Side-chain swaps in a nanobody designed against NirD

The target was NirD, the small subunit of nitrite reductase. Its binding site was built mostly from strands, with a few helix and loop residues, and mixed hydrophobic side chains with charged ones.

Target sequence: MLLTLEKNETITWHLACRAEDVPEDGGACALIEGRQVAVFNFTRRGEWYATDNQCPHRQQMALSRGMIGSQGGEPKVACPFHKKTFSLQSGKCLSDKGYEIATYEVRVEDGLVYVAL

Starting nanobody sequence: EVQLLESGGGEVQPGGSLRLSCAASGFPVSTHVMSWYRQAPGKQREWVSTITDDGKTLYAESVKGRFTISRDNAKNTLYLQMSSLRAEDTAVYYCAALFSLGGGGQFGLYWGQGTLVTVKP

Here is the predicted structure of the unmutated complex.
């Protein structure tokens, strides 16, 4: 059996921003390889999340400006335009089952936020 | 205007060494988070190393112990010292600087044009 490096073993980390530049319990947007990536700082939970910035409802580049919160422990973001709400763990729309967003691994190290794309 | 100009690439044998330079203009390297990335043919550009404005250094696992990032603030220049080079290190190497884009909440990297490093088989 030959073990090969799969997607998880070929993770490519990109510098997104400084952690201090992401508002407490809020988000920021990083332009990475021509893609807008939203990063979210769940300060009270000590957790970070990353997604595409595009809301799939009307293709607005807006999720980094969305309101974040949790429901039953599940982290979520509401798009500021029409309030479509997405799980930051699964990427699934919690308010309308027809939508989904990509999520990405995020690591914070030495005050810098990195996103795996 | 912000400019980053890489140099020092070339051909090298496996196990060899090279030092890459990135001359910056339009901003001080001392006050910015600076990074090296690389892109091998047919692959995505990948992060290699970062130096923070307060001098902390970080490295991708694939290059730890072999590459050293540094800077010379008086020359406004970023460096990447590469040693124990391997075939998989063959790539175009890019200097990058982290900037705030357009007034807050948005960030991105300014890029140089790249310098080619070829490690011959």
């Amino acid at each position: 059996m030959l073990l090969t490096l799969e997607k998880n073993e070929t993770i490519t980390w990109h510098l997104a921003c400084r952690a201090e530049d992401v508002p407490e319990d809020g988000g920021a947007c990083a332009l990475i390889e021509g893609r807008q990536v939203a990063v979210f700082n769940f300060t009270r939970r000590g957790e970070w999340y990353a997604t595409d910035n595009q809301c799939p409802h009307r293709q607005q580049m807006a999720l980094s400006r969305g309101m974040i919160g949790s429901q039953g422990g599940e982290p979520k973001v509401a798009c500021p335009f029409h309030k479509k709400t997405f799980s930051l763990q699964s990427g699934k729309c919690l308010s309308d089952k027809g939508y989904e967003i990509a999520t990405y691994e995020v690591r914070v190290e030495d005050g810098l936020v990195y996103v795996a794309l | 205007e912000v400019q980053l100009l890489e140099s020092g690439g070339g051909e090298v044998q496996p196990g060899g060494s090279l030092r890459l330079s990135c001359a910056a203009s339009g901003f001080p390297v001392s006050t910015h988070v600076m990074s090296w990335y690389r892109q091998a043919p047919g692959k995505q550009r990948e992060w290699v190393s970062t130096i923070t404005d307060d001098g902390k250094t970080l490295y991708a696992e694939s290059v730890k112990g072999r590459f050293t990032i540094s800077r010379d603030n008086a020359k406004n220049t970023l460096y990447l010292q590469m040693s124990s080079l391997r075939a998989e290190d063959t790539a175009v190497y890019y200097c990058a600087a982290l900037f705030s884009l357009g007034g807050g909440g948005q960030f991105g990297l300014y890029w140089g044009q790249g310098t080619l490093v070829t490690v011959k088989p």

All structures and outcomes were computed, and none was confirmed by experiment. Residues were numbered sequentially along each chain, not by an antibody scheme.

In the starting model, the binder's CDR3 lay along the target strand carrying C29 and L31, while CDR1 and CDR2 met target R18, E109, D110, L112 and Y114. From the framework, Y37 hydrogen-bonded to the backbone of target L15, R45 formed a salt bridge with target E33, and W47 rested on target Y114. Each step altered the incumbent, the best binder design so far.

The first step was G108A, at a CDR3 glycine that grazed target L31. The variant's predicted interaction kept the strength of the incumbent, which stayed in place. Alanine made fuller contact with L31, but one methyl group apparently added too little to matter.

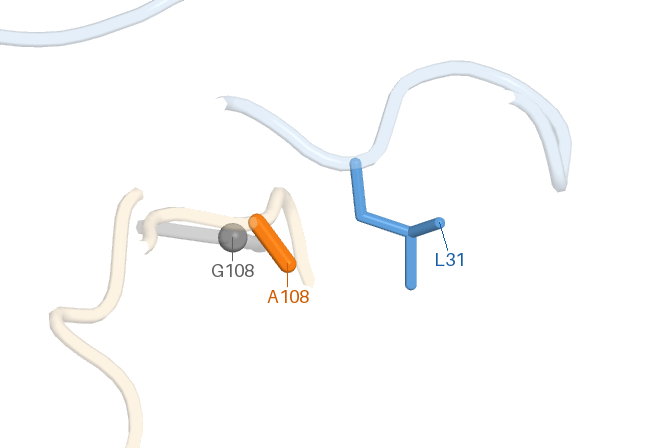
G108A beside target L31, with the old side chain in gray, the new one in orange and the target in blue. Each close-up shows one of several predicted models, with close polar atoms joined by dashes; only those that persist from model to model count as bonds in the text.

F107H replaced a CDR3 phenylalanine that lay against target C17, D21 and A28 and shared backbone hydrogen bonds with target C29 and L31. Placed in the incumbent, it shifted predicted binding very unfavorably and was dropped. No reliable binding geometry emerged. The smaller, more polar histidine probably could not reproduce the hydrophobic packing of the phenyl ring.

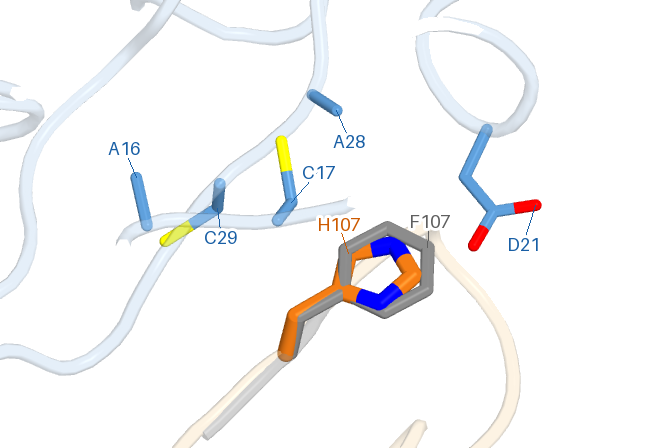
F107H with target A16, C17, D21, A28 and C29.

L58I and F107G altered a CDR2 leucine touching target E109 and D110 and removed that same phenyl ring. With both applied, predicted binding was greatly reduced, and the incumbent stood. The binder could not be placed reliably. Loss of the ring was the likelier cause, given F107H, although neither swap was isolated.

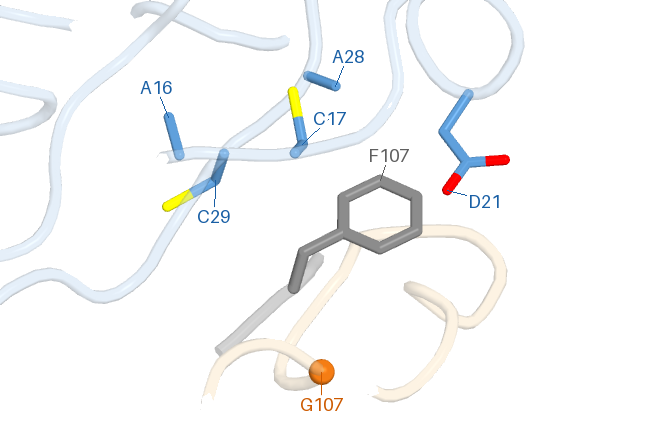
F107G with target A16, C17, D21, A28 and C29.

T31R, L58V, G105Y and F107V came together. Besides revisiting L58 and F107, they changed T31 in CDR1, which brushed target R18, and G105 in CDR3, whose backbone hydrogen-bonded to that of target C29. Modelled binding worsened sharply, and the set was discarded. The new contacts were uncertain, but losing F107 may again have been enough.

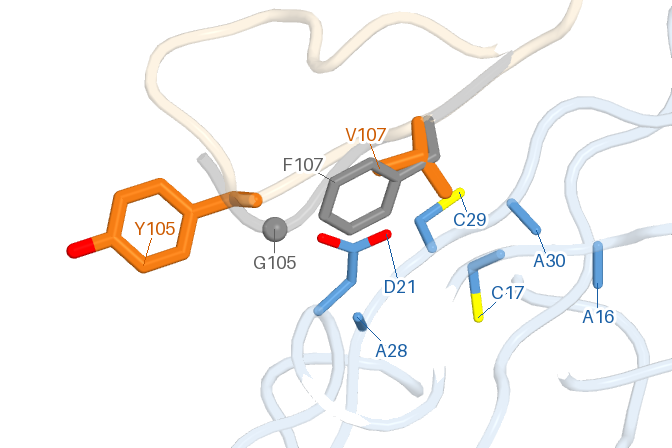
F107V and G105Y with target A16, C17, D21, A28, C29 and A30.

L98W and Q106W enlarged two CDR3 residues, the first touching target L15 and C17 and the second target C29. The result was predicted to be a far worse binder and was not kept. No dependable complex was found, perhaps because at least one tryptophan was too bulky for its place.

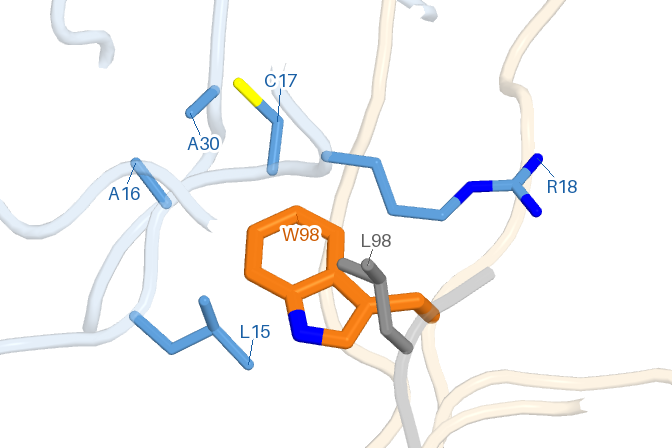
L98W with target L15, A16, C17, R18 and A30.

G108I returned to the glycine at the edge of target L31. The modelled interaction was about as strong as the incumbent's, and glycine was retained. Isoleucine settled against L31 as alanine had, suggesting that this position had spare room but little to gain from filling it.

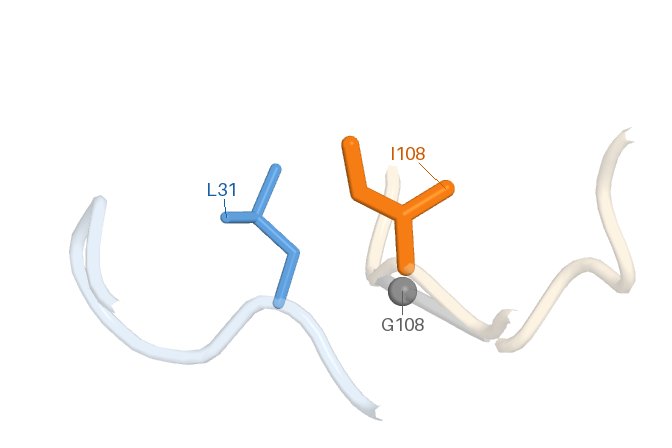
G108I beside target L31.

D53K, L98G, G105Q and Q106L changed the CDR2 aspartate salt-bridged to target R18, along with the CDR3 residues meeting target L15, C17 and C29. Together they moved predicted binding far in the unfavorable direction and were rejected. The binder's placement was unresolved. Lysine facing arginine and a gap left by L98 were both plausible causes.

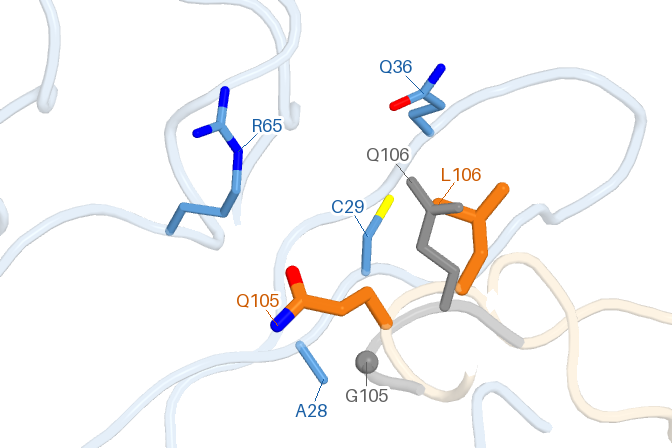
G105Q and Q106L with target A28, C29, Q36 and R65.

Q106F changed only the glutamine resting on target C29. With this swap applied, predicted binding was enhanced, and the variant became the incumbent. Phenylalanine kept the C29 contact and also reached target L31 and Q36. Its flat, nonpolar ring probably covered this strand surface better than glutamine did.

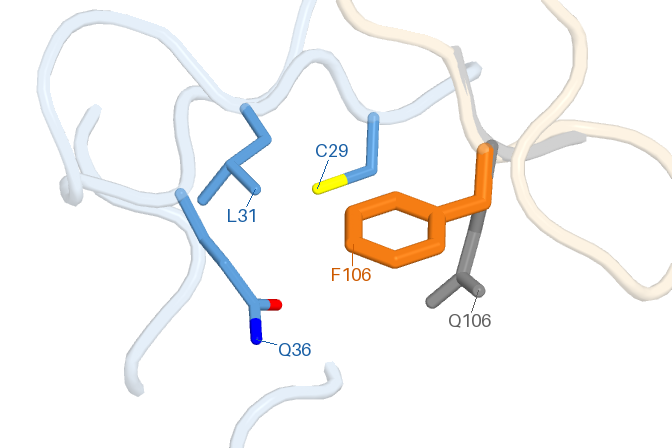
Q106F with target C29, L31 and Q36.

V33D replaced a CDR1 valine lying against target R18 and L112. Computed binding worsened greatly, so valine stayed. No trustworthy arrangement of the complex was obtained. Although aspartate can pair with arginine, burying its charge beside L112 and losing the valine's packing probably cost more.

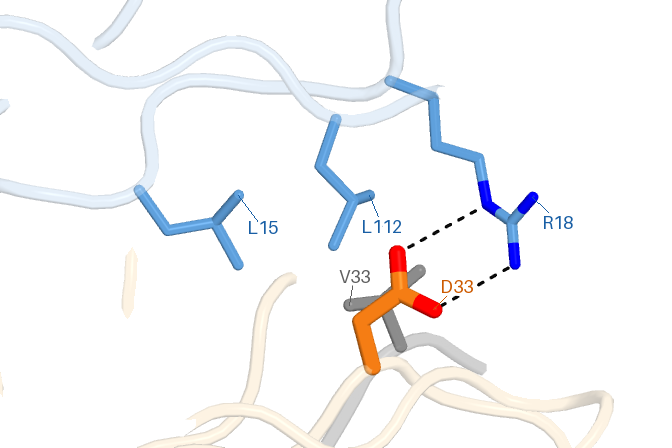
V33D with target L15, R18 and L112.

T50F, T52L, D53Q and L58W remodelled CDR2. Both threonines had touched target L112, T50 had hydrogen-bonded to target Y114, D53 had paired with target R18, and L58 had met target E109 and D110. The variant was a worse binder in the prediction and was set aside. F50 contacted target L15, L112 and Y114 without the hydrogen bond, and L52 stayed on L112. Q53 touched R18 without a salt bridge, and W58 reached only D110. Binder V33 also left L112, and the Y37 and R45 bonds disappeared. Added bulk apparently did not repay the lost polar interactions.

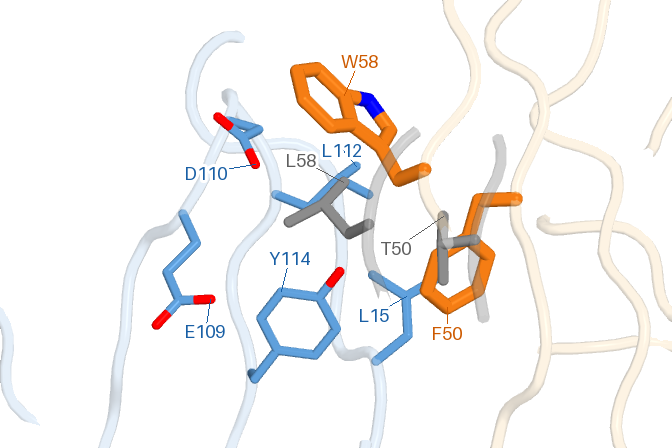
T50F and L58W with target L15, E109, D110, L112 and Y114.

K56R and F106E changed a CDR2 lysine touching target D110 and the ring covering target C29, L31 and Q36. The predicted interaction lost strength against the incumbent, and neither swap was kept. R56 gained a hydrogen bond to the D110 backbone and binder Y37 met target H14, but E106 only skimmed C29. Losing the ring probably outweighed those gains.

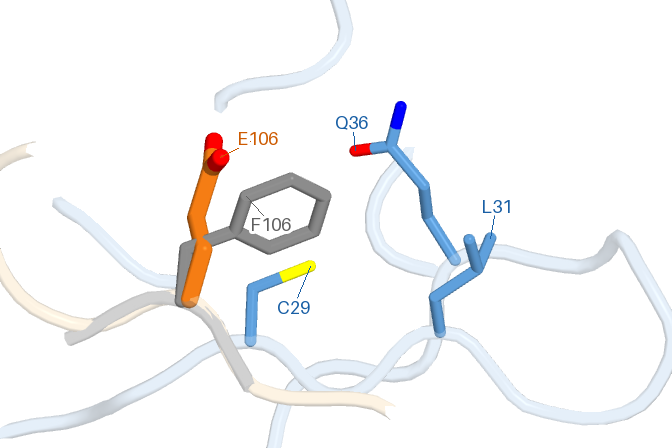
F106E with target C29, L31 and Q36.

L98F replaced the leucine against target L15 and C17. In the incumbent, it shifted computed binding unfavorably, and leucine remained. Phenylalanine touched the same residues, so the contacts did not explain the decline. Its rigid ring may have fitted less well.

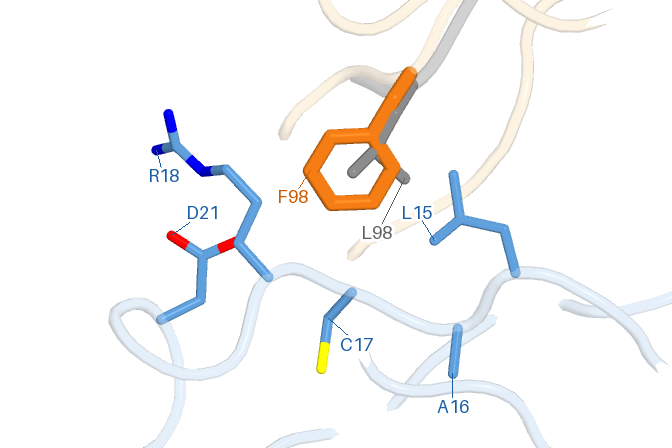
L98F with target L15, A16, C17, R18 and D21.

L58R and G108S changed the leucine on target E109 and D110 and the glycine near target L31. With the pair applied, predicted binding was reduced, and the incumbent was unchanged. R58 formed salt bridges with both acids and S108 contacted L31, while binder L101 lost its hold on L31. That loss may have mattered, and salt bridges often yield little once the cost of shedding water is paid.

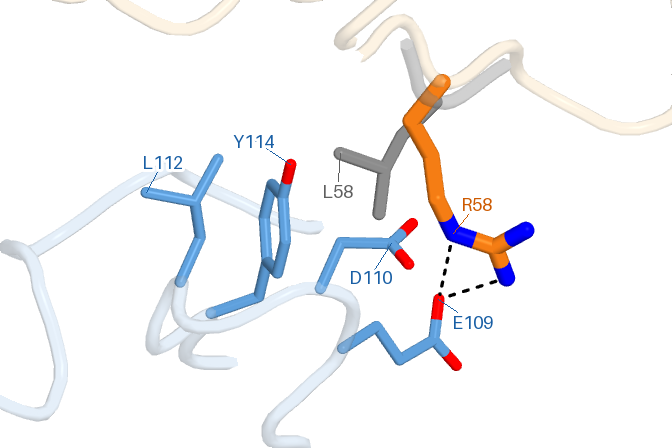
L58R with target E109, D110, L112 and Y114.

F99M and G105F altered CDR3, where F99 had no consistent target contact and G105 shared a backbone hydrogen bond with target C29. Predicted binding improved greatly, and both swaps entered the incumbent. F105 kept that bond and laid its ring against target P23 and A28, while M99 made no consistent contact. The framework contacts of Y37, R45 and W47 with target L15, E33 and Y114 were lost, and binder D53 came near the like-charged target E20. The new ring probably drove the gain, although M99 could have helped by shaping the loop.

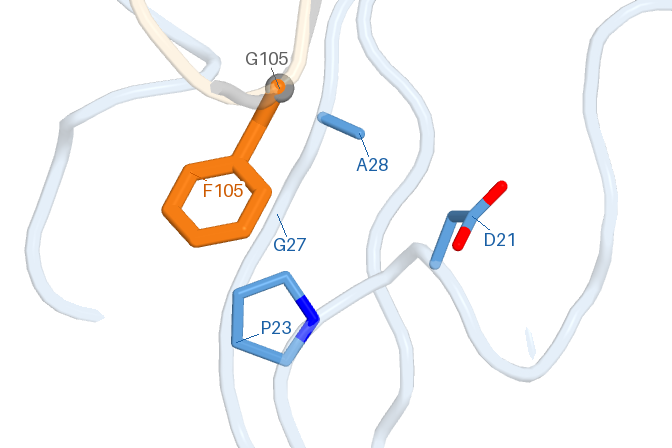
G105F with target D21, P23, G27 and A28.

S35A in CDR1 came with T52S, D54G and L58N in CDR2. In this incumbent, S35 and D54 had no stable target contacts, T52 grazed target D110 and L112, and L58 leaned on D110. The variant was predicted to be a better binder and became the incumbent. N58 hydrogen-bonded to target E109, A35 brushed target L15, S52 brushed L112, and G54 made no stable contact. Binder Y37 and R45 regained their bonds. Smaller side chains may have let this face settle closer, but no single swap could be credited.

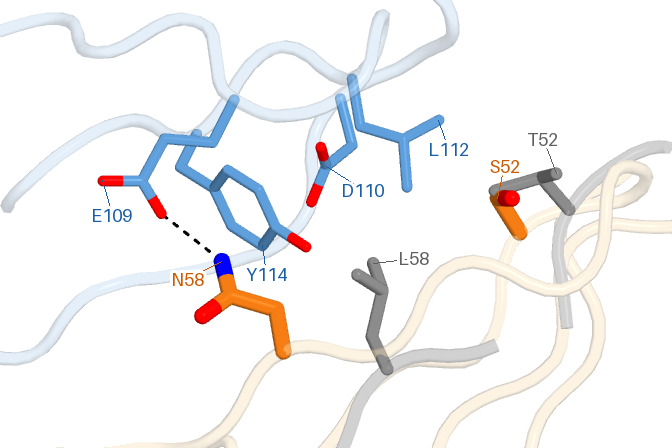
L58N and T52S with target E109, D110, L112 and Y114.

A35W and D53Y replaced the alanine just reaching target L15 and the aspartate paired with target R18 near E20. The modelled interaction was far weaker than the incumbent's, and the pair was dropped. With no reliable geometry, crowding by tryptophan and loss of the salt bridge both remained possible reasons.

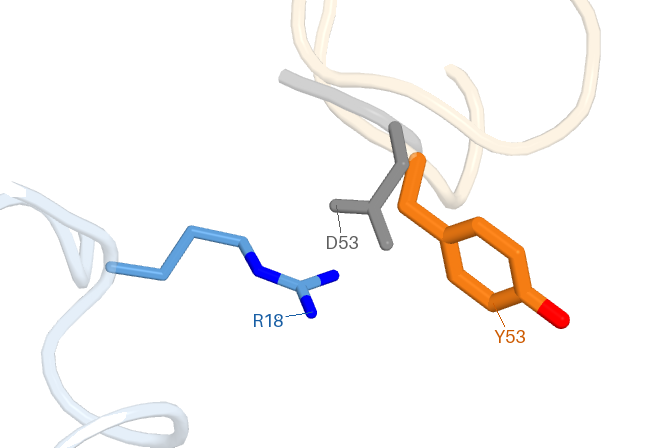
D53Y beside target R18.

The best design overall carried S35A, T52S, D54G, L58N, F99M, G105F and Q106F. It had a confidently modelled interface and was predicted to bind far better than the start.

Final nanobody sequence: EVQLLESGGGEVQPGGSLRLSCAASGFPVSTHVMAWYRQAPGKQREWVSTISDGGKTNYAESVKGRFTISRDNAKNTLYLQMSSLRAEDTAVYYCAALMSLGGGFFFGLYWGQGTLVTVKP

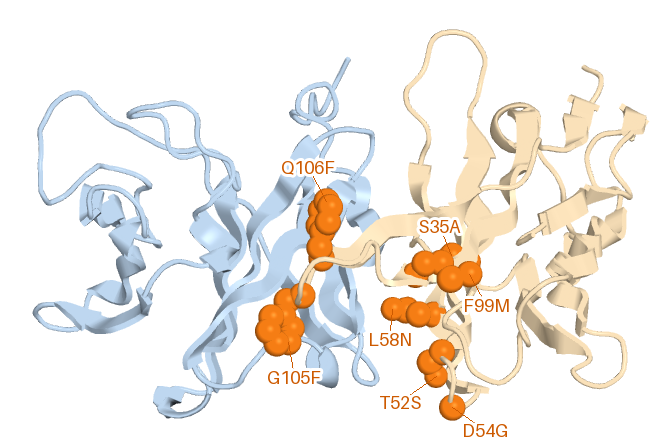
The final complex, with the target in pale blue, the binder in pale orange and side chains differing from the start as orange spheres.

The predictions favored a CDR3 that paired its backbone with target C29 and L31 and covered the surrounding surface with phenylalanines. These were F105 on target P23 and A28, F106 on target C29, L31 and Q36, and F107 on target C17, D21 and A28. Moderately sized aliphatic residues suited binder positions 33 and 98, while extra packing at 108 brought no benefit. The favored design also kept polar links from binder D53, T50, N58, R45 and Y37 to target R18, Y114, E109, E33 and the L15 backbone, respectively, with small residues at 35 and 52, although none of these was tested alone.

The clearest changes to avoid were replacing binder F107, putting an acid at 33 and introducing an aromatic ring at 98. Combined swaps argued less directly against removing D53, placing an acid at 106, or adding bulk at 35 and across CDR2. Overall, the modelled target rewarded well-fitted nonpolar coverage around its C29 strand more than added charge pairs.